# Side-chain changes at a nanobody interface with SdhE

The nanobody covers a surface of helices and loops on the FAD assembly factor SdhE from Alphaproteobacteria, where hydrophobic side chains lie among charged ones. All structures and binding outcomes described here come from computational prediction, not from measurement.

Target sequence: MAEPAHLSPRLARAKFRAWHRGTREADYMFGCYFDTFHTAWDEAALAWFEALLEEEDVDVLAWALGTAEPPVRLQGGQMDALRKFDYVSI

Starting binder sequence: QVQLVESGGGLVQAGGSLRLSCAASGFTSPLIVMAWFRRAPGKEREFVAAILAKSGFPFYTDSVKGRFTISRDHAKNTVSLQMNSLRPEDTAVYYCATLESDRNDLYWGQGTRVTVSA

Here is the predicted structure of the unmutated complex.
């Protein structure tokens, strides 16, 4: 079988953490972001997302909604994509 | 250029309800989110609720979950906040805010005052 059916252990852990934040809002933001973009991630992109998962959910939501500025280390194109929310589906 | 017009504020007894509305016009790129914030006397402005323009997914601060409902009306350029089971601590000036896709900063309305008496 040539088609990948499994995530790497590192990606599987990130997916689990993204969908198990403990609130509906955070689950959908982190989880939908992961599910939409992970197949295109290189190492730097995955490391960025893992760093985002270490932050407090209220802070990340504030950054994504535009009510607070993210730390410089998390700024960039992936943060810009998070702020678009076009990946959130119900 | 963006104009936000809030309405619906007033005086209400604890346990009562109010419905706030905000109409947006003058935007030149799609709105991403429409939101409500509030500022209580002596405090900083805080997030209350937001609704995503594309998906309609709502966000709420913990203290209002189950009591407040954010929705878009038929025109899709108007956002409403239904506030039920109001408490004195909900007393604040409520501000409508929105983010345009081509901008990095929120646009803000003038605010509408809500006073909840004990």
């Amino acid at each position: 079988m040539a088609e990948p059916a499994h995530l790497s252990p590192r990606l599987a852990r990130a997916k689990f953490r993204a969908w198990h934040r403990g609130t509906r809002e955070a689950d959908y933001m982190f989880g939908c972001y992961f599910d939409t973009f992970h197949t295109a991630w290189d190492e730097a992109a995955l490391a960025w997302f893992e760093a985002l998962l270490e932050e407090e959910d209220v802070d990340v939501l504030a950054w994504a909604l535009g009510t607070a500025e993210p730390p410089v280390r998390l700024q960039g194109g992936q943060m810009d994509a998070l702020r678009k929310f076009d990946y959130v589906s119900i | 250029q963006v104009q936000l017009v809030e309405s619906g504020g007033g005086l209400v007894q604890a346990g009562g309800s109010l419905r706030l509305s905000c109409a947006a016009s003058g935007f030149t790129s799609p709105l991403i989110v429409m939101a409500w914030f509030r500022r209580a006397p002596g405090k900083e402005r805080e997030f209350v609720a937001a609704i995503l323009a594309k998906s309609g997914f709502p966000f709420y601060t913990d203290s209002v979950k189950g009591r407040f409902t954010i929705s878009r009306d038929h025109a899709k350029n108007t956002v409403s906040l239904q506030m039920n089971s109001l408490r004195p601590e909900d007393t604040a000036v409520y501000y409508c805010a929105t983010l345009e896709s081509d901008r990095n900063d929120l646009y803000w309305g003038q605010g509408t005052r809500v006073t909840v008496s004990a």

Residues are numbered sequentially along each chain, not by an antibody scheme. In the starting design, the binder's CDR2 residues Leu52, Phe57 and Phe59 together cover target Arg24, Glu25, Tyr28, Leu61, Phe85, Val88 and Ile90. Framework residues Phe37 and Phe47 rest on target Thr67 and Leu65, respectively, and binder Lys65 forms a salt bridge with target Glu25. Ile32 of CDR1 touches target Lys84, while Ser101 and Asn104 of CDR3 make backbone hydrogen bonds to target Lys84 and Arg83.

## CDR2 and the hydrophobic surface

Trial 1 changes binder Ala50 to Ile and is predicted to destabilize the complex greatly. The alanine only grazes target Leu65, and the variant cannot be placed reliably on the target. A larger, branched side chain may not fit here.

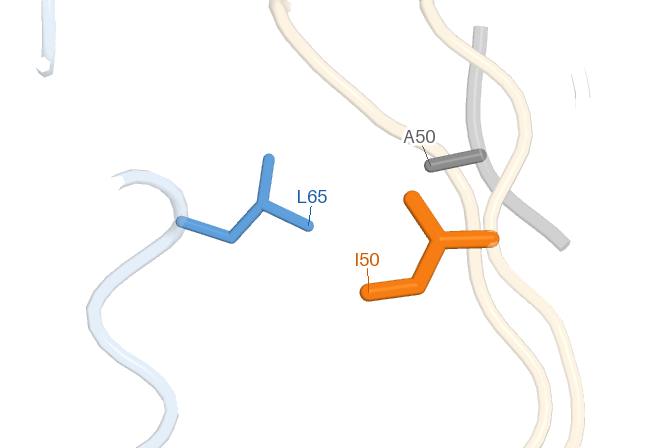
Binder Ala50 to Ile beside target Leu65, with the old side chain in gray, the new one in orange and the target residue in blue. Throughout, dashed lines are the polar contacts of just the one model drawn; the description keeps to bonds found in a majority of the models.

In trial 2, binder Leu52 to Trp is predicted to diminish binding sharply. Leucine lies against target Phe85 and Val88, whereas the tryptophan variant has no dependable binding arrangement. The indole may be too bulky for this patch.

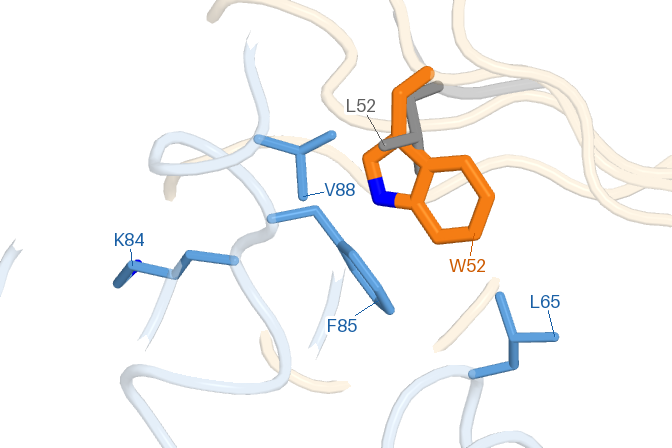
Binder Leu52 to Trp, with target Leu65, Lys84, Phe85 and Val88.

Trial 3 changes binder Phe59 to Tyr, and the variant is predicted to bind much more weakly. Phenylalanine sits among target Glu25, Leu61 and Phe85. The variant's placement is uncertain, but the added hydroxyl could be costly to bury in these largely nonpolar surroundings.

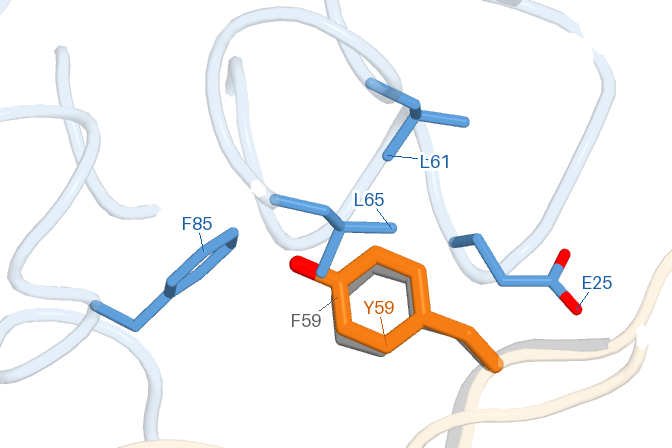
Binder Phe59 to Tyr, laid onto the earlier design's pose, with target Glu25, Leu61, Leu65 and Phe85.

## Around target Arg83 and Phe85

In trial 4, binder Asn104 to Asp is predicted to leave binding about the same. Either residue makes a backbone hydrogen bond from CDR3 to target Arg83, and the added negative charge forms no salt bridge. The starting sequence remains the best design so far.

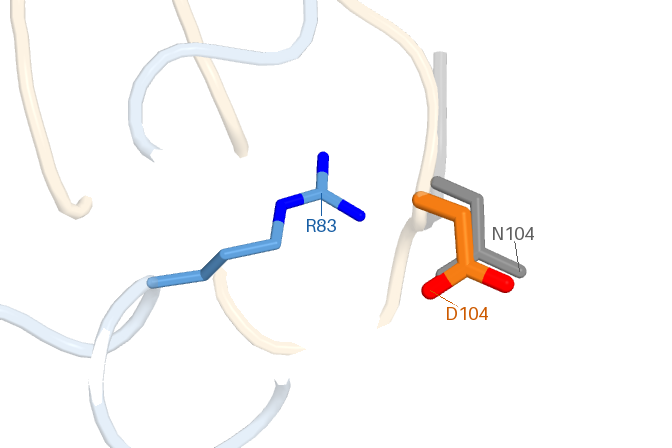
Binder Asn104 to Asp, with target Arg83.

Trial 5, binder Leu52 to Ile, is predicted to diminish binding. Leucine's contact with target Phe85 and Val88 gives way to an uncertain placement of the binder. Because the two side chains are alike in size and hydrophobicity, the result suggests that the position of the branch matters.

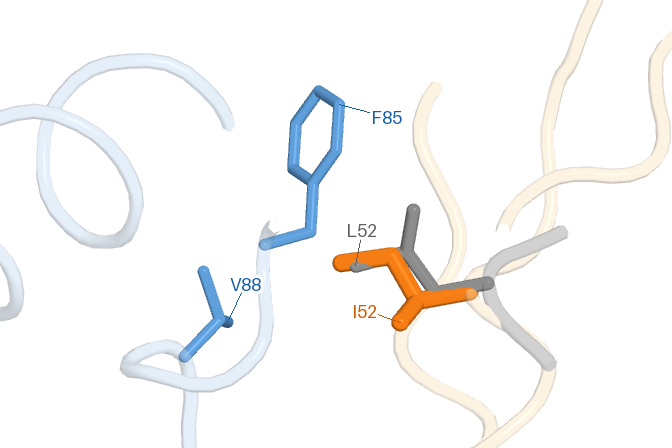
Binder Leu52 to Ile, with target Phe85 and Val88.

Trial 6 changes binder Leu99 to Arg in CDR3 and is predicted to stabilize the complex greatly. Leucine scarcely reaches target Arg83, whereas arginine donates hydrogen bonds to the backbone of target Ala64 and Arg83. These bonds appear to outweigh the nearby positive charge of Arg83.

The binder's framework also gains contacts: Phe47 meets target Leu61, Trp108 meets target Thr67, and Tyr60 makes a backbone hydrogen bond to target Glu25. The Arg99 variant becomes the best design so far.

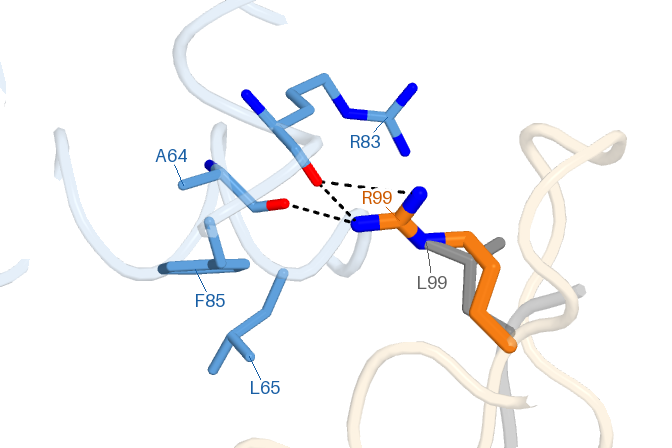
Binder Leu99 to Arg, with target Ala64, Leu65, Arg83 and Phe85.

## The aromatic side chains near target Glu25

In trial 7, binder Phe57 to Trp is predicted to bind much more weakly than the best design so far. Tryptophan keeps the contacts with target Arg24, Tyr28, Val88 and Ile90 but loses the one with Glu25. The larger ring may sit less snugly, although this difference alone hardly explains so large an effect.

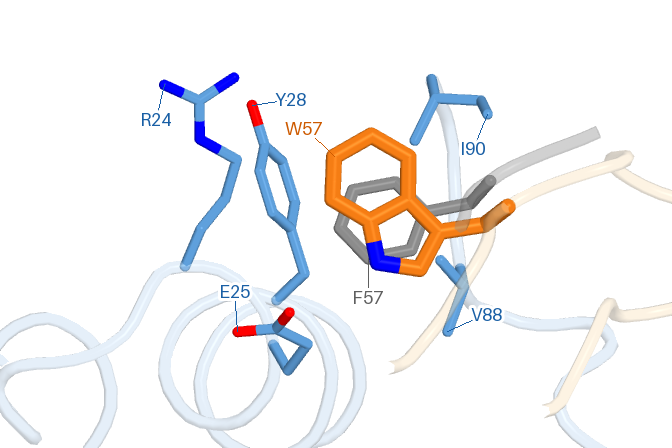
Binder Phe57 to Trp, with target Arg24, Glu25, Tyr28, Val88 and Ile90.

Trial 8 changes binder Phe59 to Asn and is predicted to destabilize the complex severely. Asparagine still touches target Glu25 but no longer reaches Leu61 or Phe85. The small polar amide probably leaves those hydrophobic residues poorly covered, and a new contact between binder Leu106 and target Gly66 does not compensate.

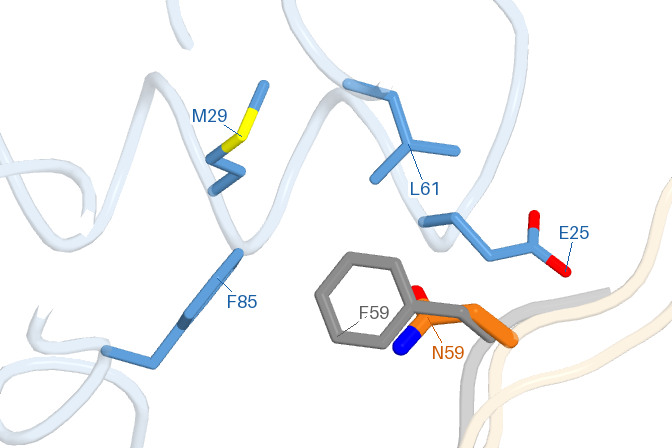
Binder Phe59 to Asn, with target Glu25, Met29, Leu61 and Phe85.

## CDR3 and the target backbone near Leu65

In trial 9, binder Leu106 to Asn is predicted to diminish binding. Leucine brushes target Leu65, Gly66 and Thr67, while asparagine forms a hydrogen bond to the backbone of Leu65. Elsewhere, binder Ile32 loses a contact with target Phe85, and binder Phe47 separates from target Leu61. The new bond seems to be worth less than the lost packing.

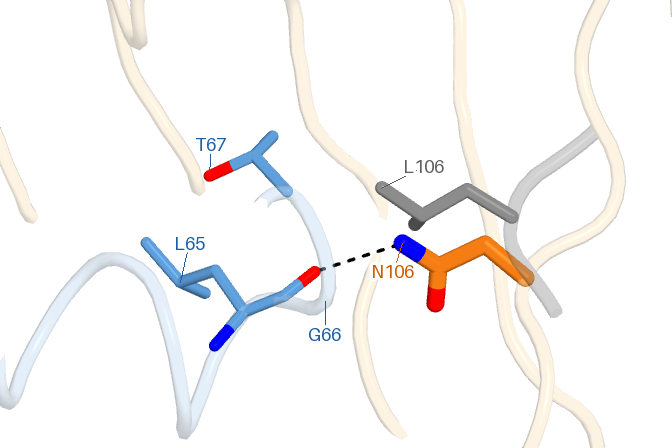
Binder Leu106 to Asn, with target Leu65, Gly66 and Thr67.

Trial 10 changes binder Arg99 to Asn, giving a variant predicted to bind far more weakly. The hydrogen bonds to the backbone of target Ala64 and Arg83 disappear, and asparagine makes no lasting contact. Binder Val33 and Asn104 gain packing against target Phae85 and Arg83, respectively, without making up the loss. Polarity alone seems insufficient without arginine's reach, and Arg99 is retained.

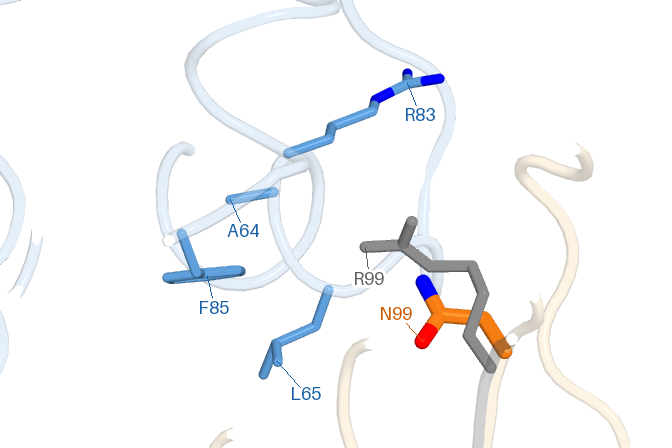
Binder Arg99 to Asn, with target Ala64, Leu65, Arg83 and Phe85.

## CDR2 beside target Phe85

Trial 11, binder Phe59 to Trp, is predicted to destabilize the complex. Tryptophan stays against target Glu25 and Phe85 and adds a hydrogen bond to the Glu25 backbone, but it gives up target Leu61. With tyrosine and asparagine also disfavored, this site appears to prefer the size and wholly nonpolar ring of phenylalanine.

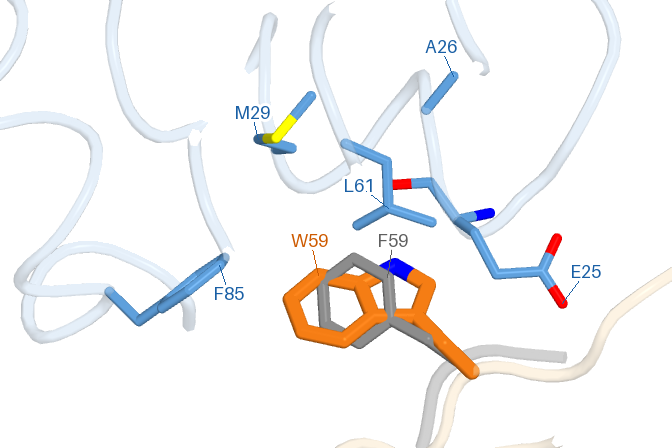
Binder Phe59 to Trp, with target Glu25, Ala26, Met29, Leu61 and Phe85.

In trial 12, binder Leu52 to Tyr is predicted to diminish binding greatly. Leucine fits against target Phe85 and Val88, but no reliable arrangement emerges with tyrosine. Together with the tryptophan and isoleucine results, this points to a site that is sensitive to both bulk and shape.

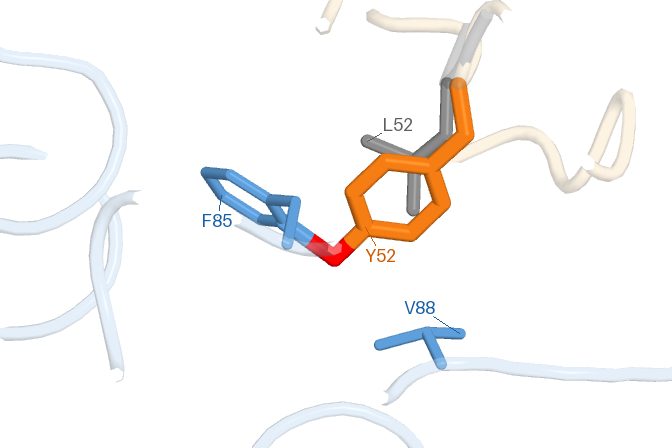
Binder Leu52 to Tyr, with target Phe85 and Val88.

## CDR3 and the charged stretch from target Arg83 to Asp86

Trial 13 changes binder Ser101 to Arg and is predicted to leave binding essentially unchanged. The backbone hydrogen bond to target Lys84 persists and a salt bridge forms with target Asp86, while binder Ile32 loses contact with target Phe85. Gain and loss may cancel, or the ion pair may add little in competition with water. The change is not kept.

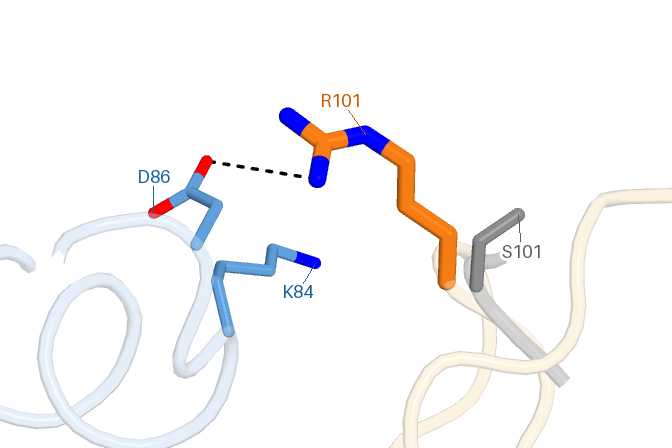
Binder Ser101 to Arg, with target Lys84 and Asp86.

In trial 14, binder Ser101 to Lys is predicted to bind about as tightly as the best design so far. Lysine has no persistent target contact, so the bond to target Lys84 is lost, as is the contact between binder Ile32 and target Phe85. Neither interaction seems essential, and Ser101 stays.

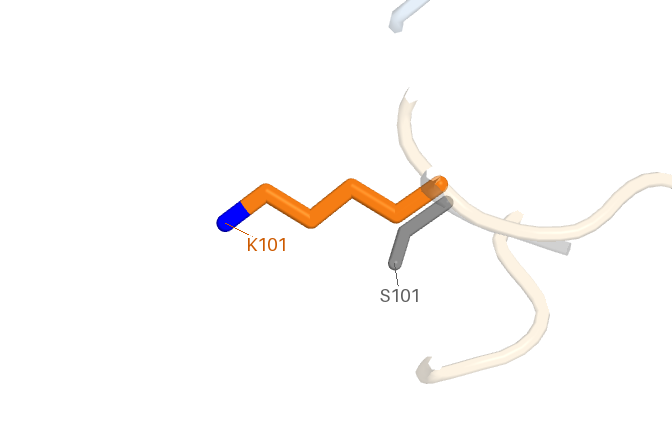
Binder Ser101 to Lys, with no target residue near enough to be drawn.

Trial 15 changes binder Asn104 to Asp, now in the design carrying Arg99, and is predicted to boost binding. Both residues make the same backbone hydrogen bond to target Arg83, so the contacts do not explain the gain. One possibility is that the negative charge eases repulsion between binder Arg99 and target Arg83, which would fit the neutral result in trial 4. Asp104 joins Arg99 in the best design so far.

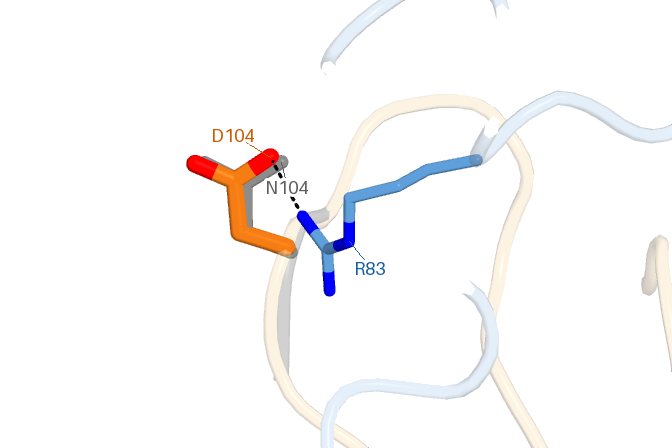
Binder Asn104 to Asp in the Arg99 design, with target Arg83.

## CDR1 beside target Leu65

In trial 16, binder Val33 to Tyr is predicted to stabilize the complex. Valine touches only target Leu65. Tyrosine keeps that contact, extends to target Phe85 and forms a hydrogen bond to the Leu65 backbone, while binder Leu106 settles against target Gly66. A ring tipped with a hydroxyl plausibly suits a spot where hydrophobic side chains adjoin accessible backbone. The change is carried forward.

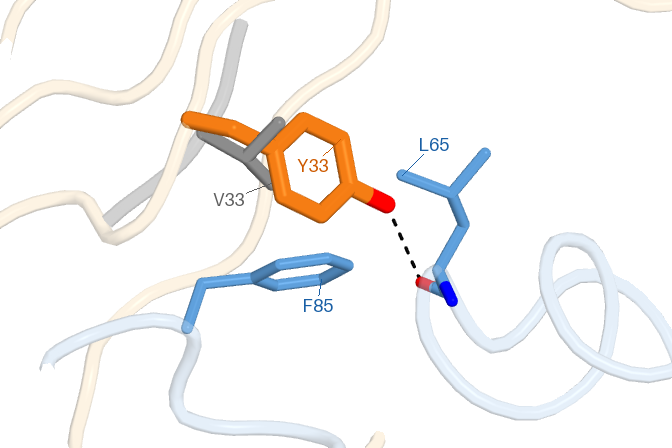
Binder Val33 to Tyr, with target Leu65 and Phe85.

## The whole interface

The best design overall combines Val33 to Tyr, Leu99 to Arg and Asn104 to Asp. It is predicted to bind far more tightly than the starting design, and its interface is modelled with confidence.

Final binder sequence: QVQLVESGGGLVQAGGSLRLSCAASGFTSPLIYMAWFRRAPGKEREFVAAILAKSGFPFYTDSVKGRFTISRDHAKNTVSLQMNSLRPEDTAVYYCATRESDRDDLYWGQGTRVTVSA

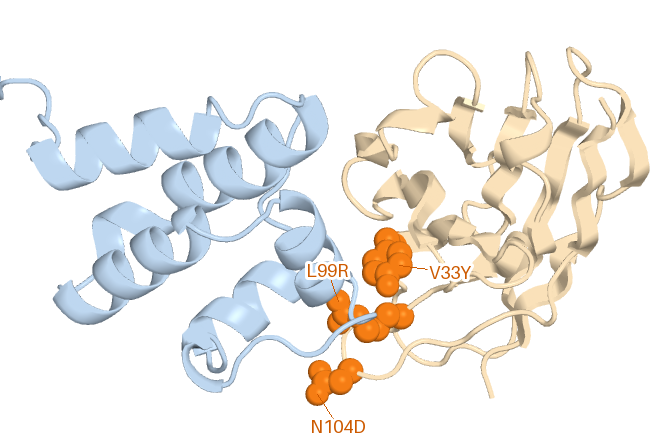
The final complex, with the target in pale blue, the binder in pale orange and the side chains that differ from the start as orange spheres.

The predictions favor a binder that covers the target's hydrophobic surface with closely fitting nonpolar side chains. In CDR2, these are Leu52 against target Phe85 and Val88, Phe57 across target Arg24, Glu25, Tyr28, Val88 and Ile90, and Phe59 among target Glu25, Met29, Leu61 and Phe85. The binder's framework adds packing through Phe37, Phe47 and Trp108 and polar contacts through Tyr60 and Lys65, although no trial tests these positions.

The predictions also favor side chains long enough to bond to the target's backbone while preserving that packing. In the final design, binder Arg99 reaches the backbone of target Ala64, Leu65 and Arg83, and binder Tyr33 combines ring packing with a bond to the backbone of target Leu65. Aspartate is preferred at binder position 104 once Arg99 is present, whereas a positive charge at position 101 offers no clear benefit.

The binder changes to avoid, by these predictions, are isoleucine in place of the small Ala50, an aromatic ring or isoleucine at 52, tryptophan at 57, larger or more polar residues at 59, and asparagine at 99 or 106. At positions 59 and 106, a new hydrogen bond accompanied by lost hydrophobic contact leaves predicted binding weaker.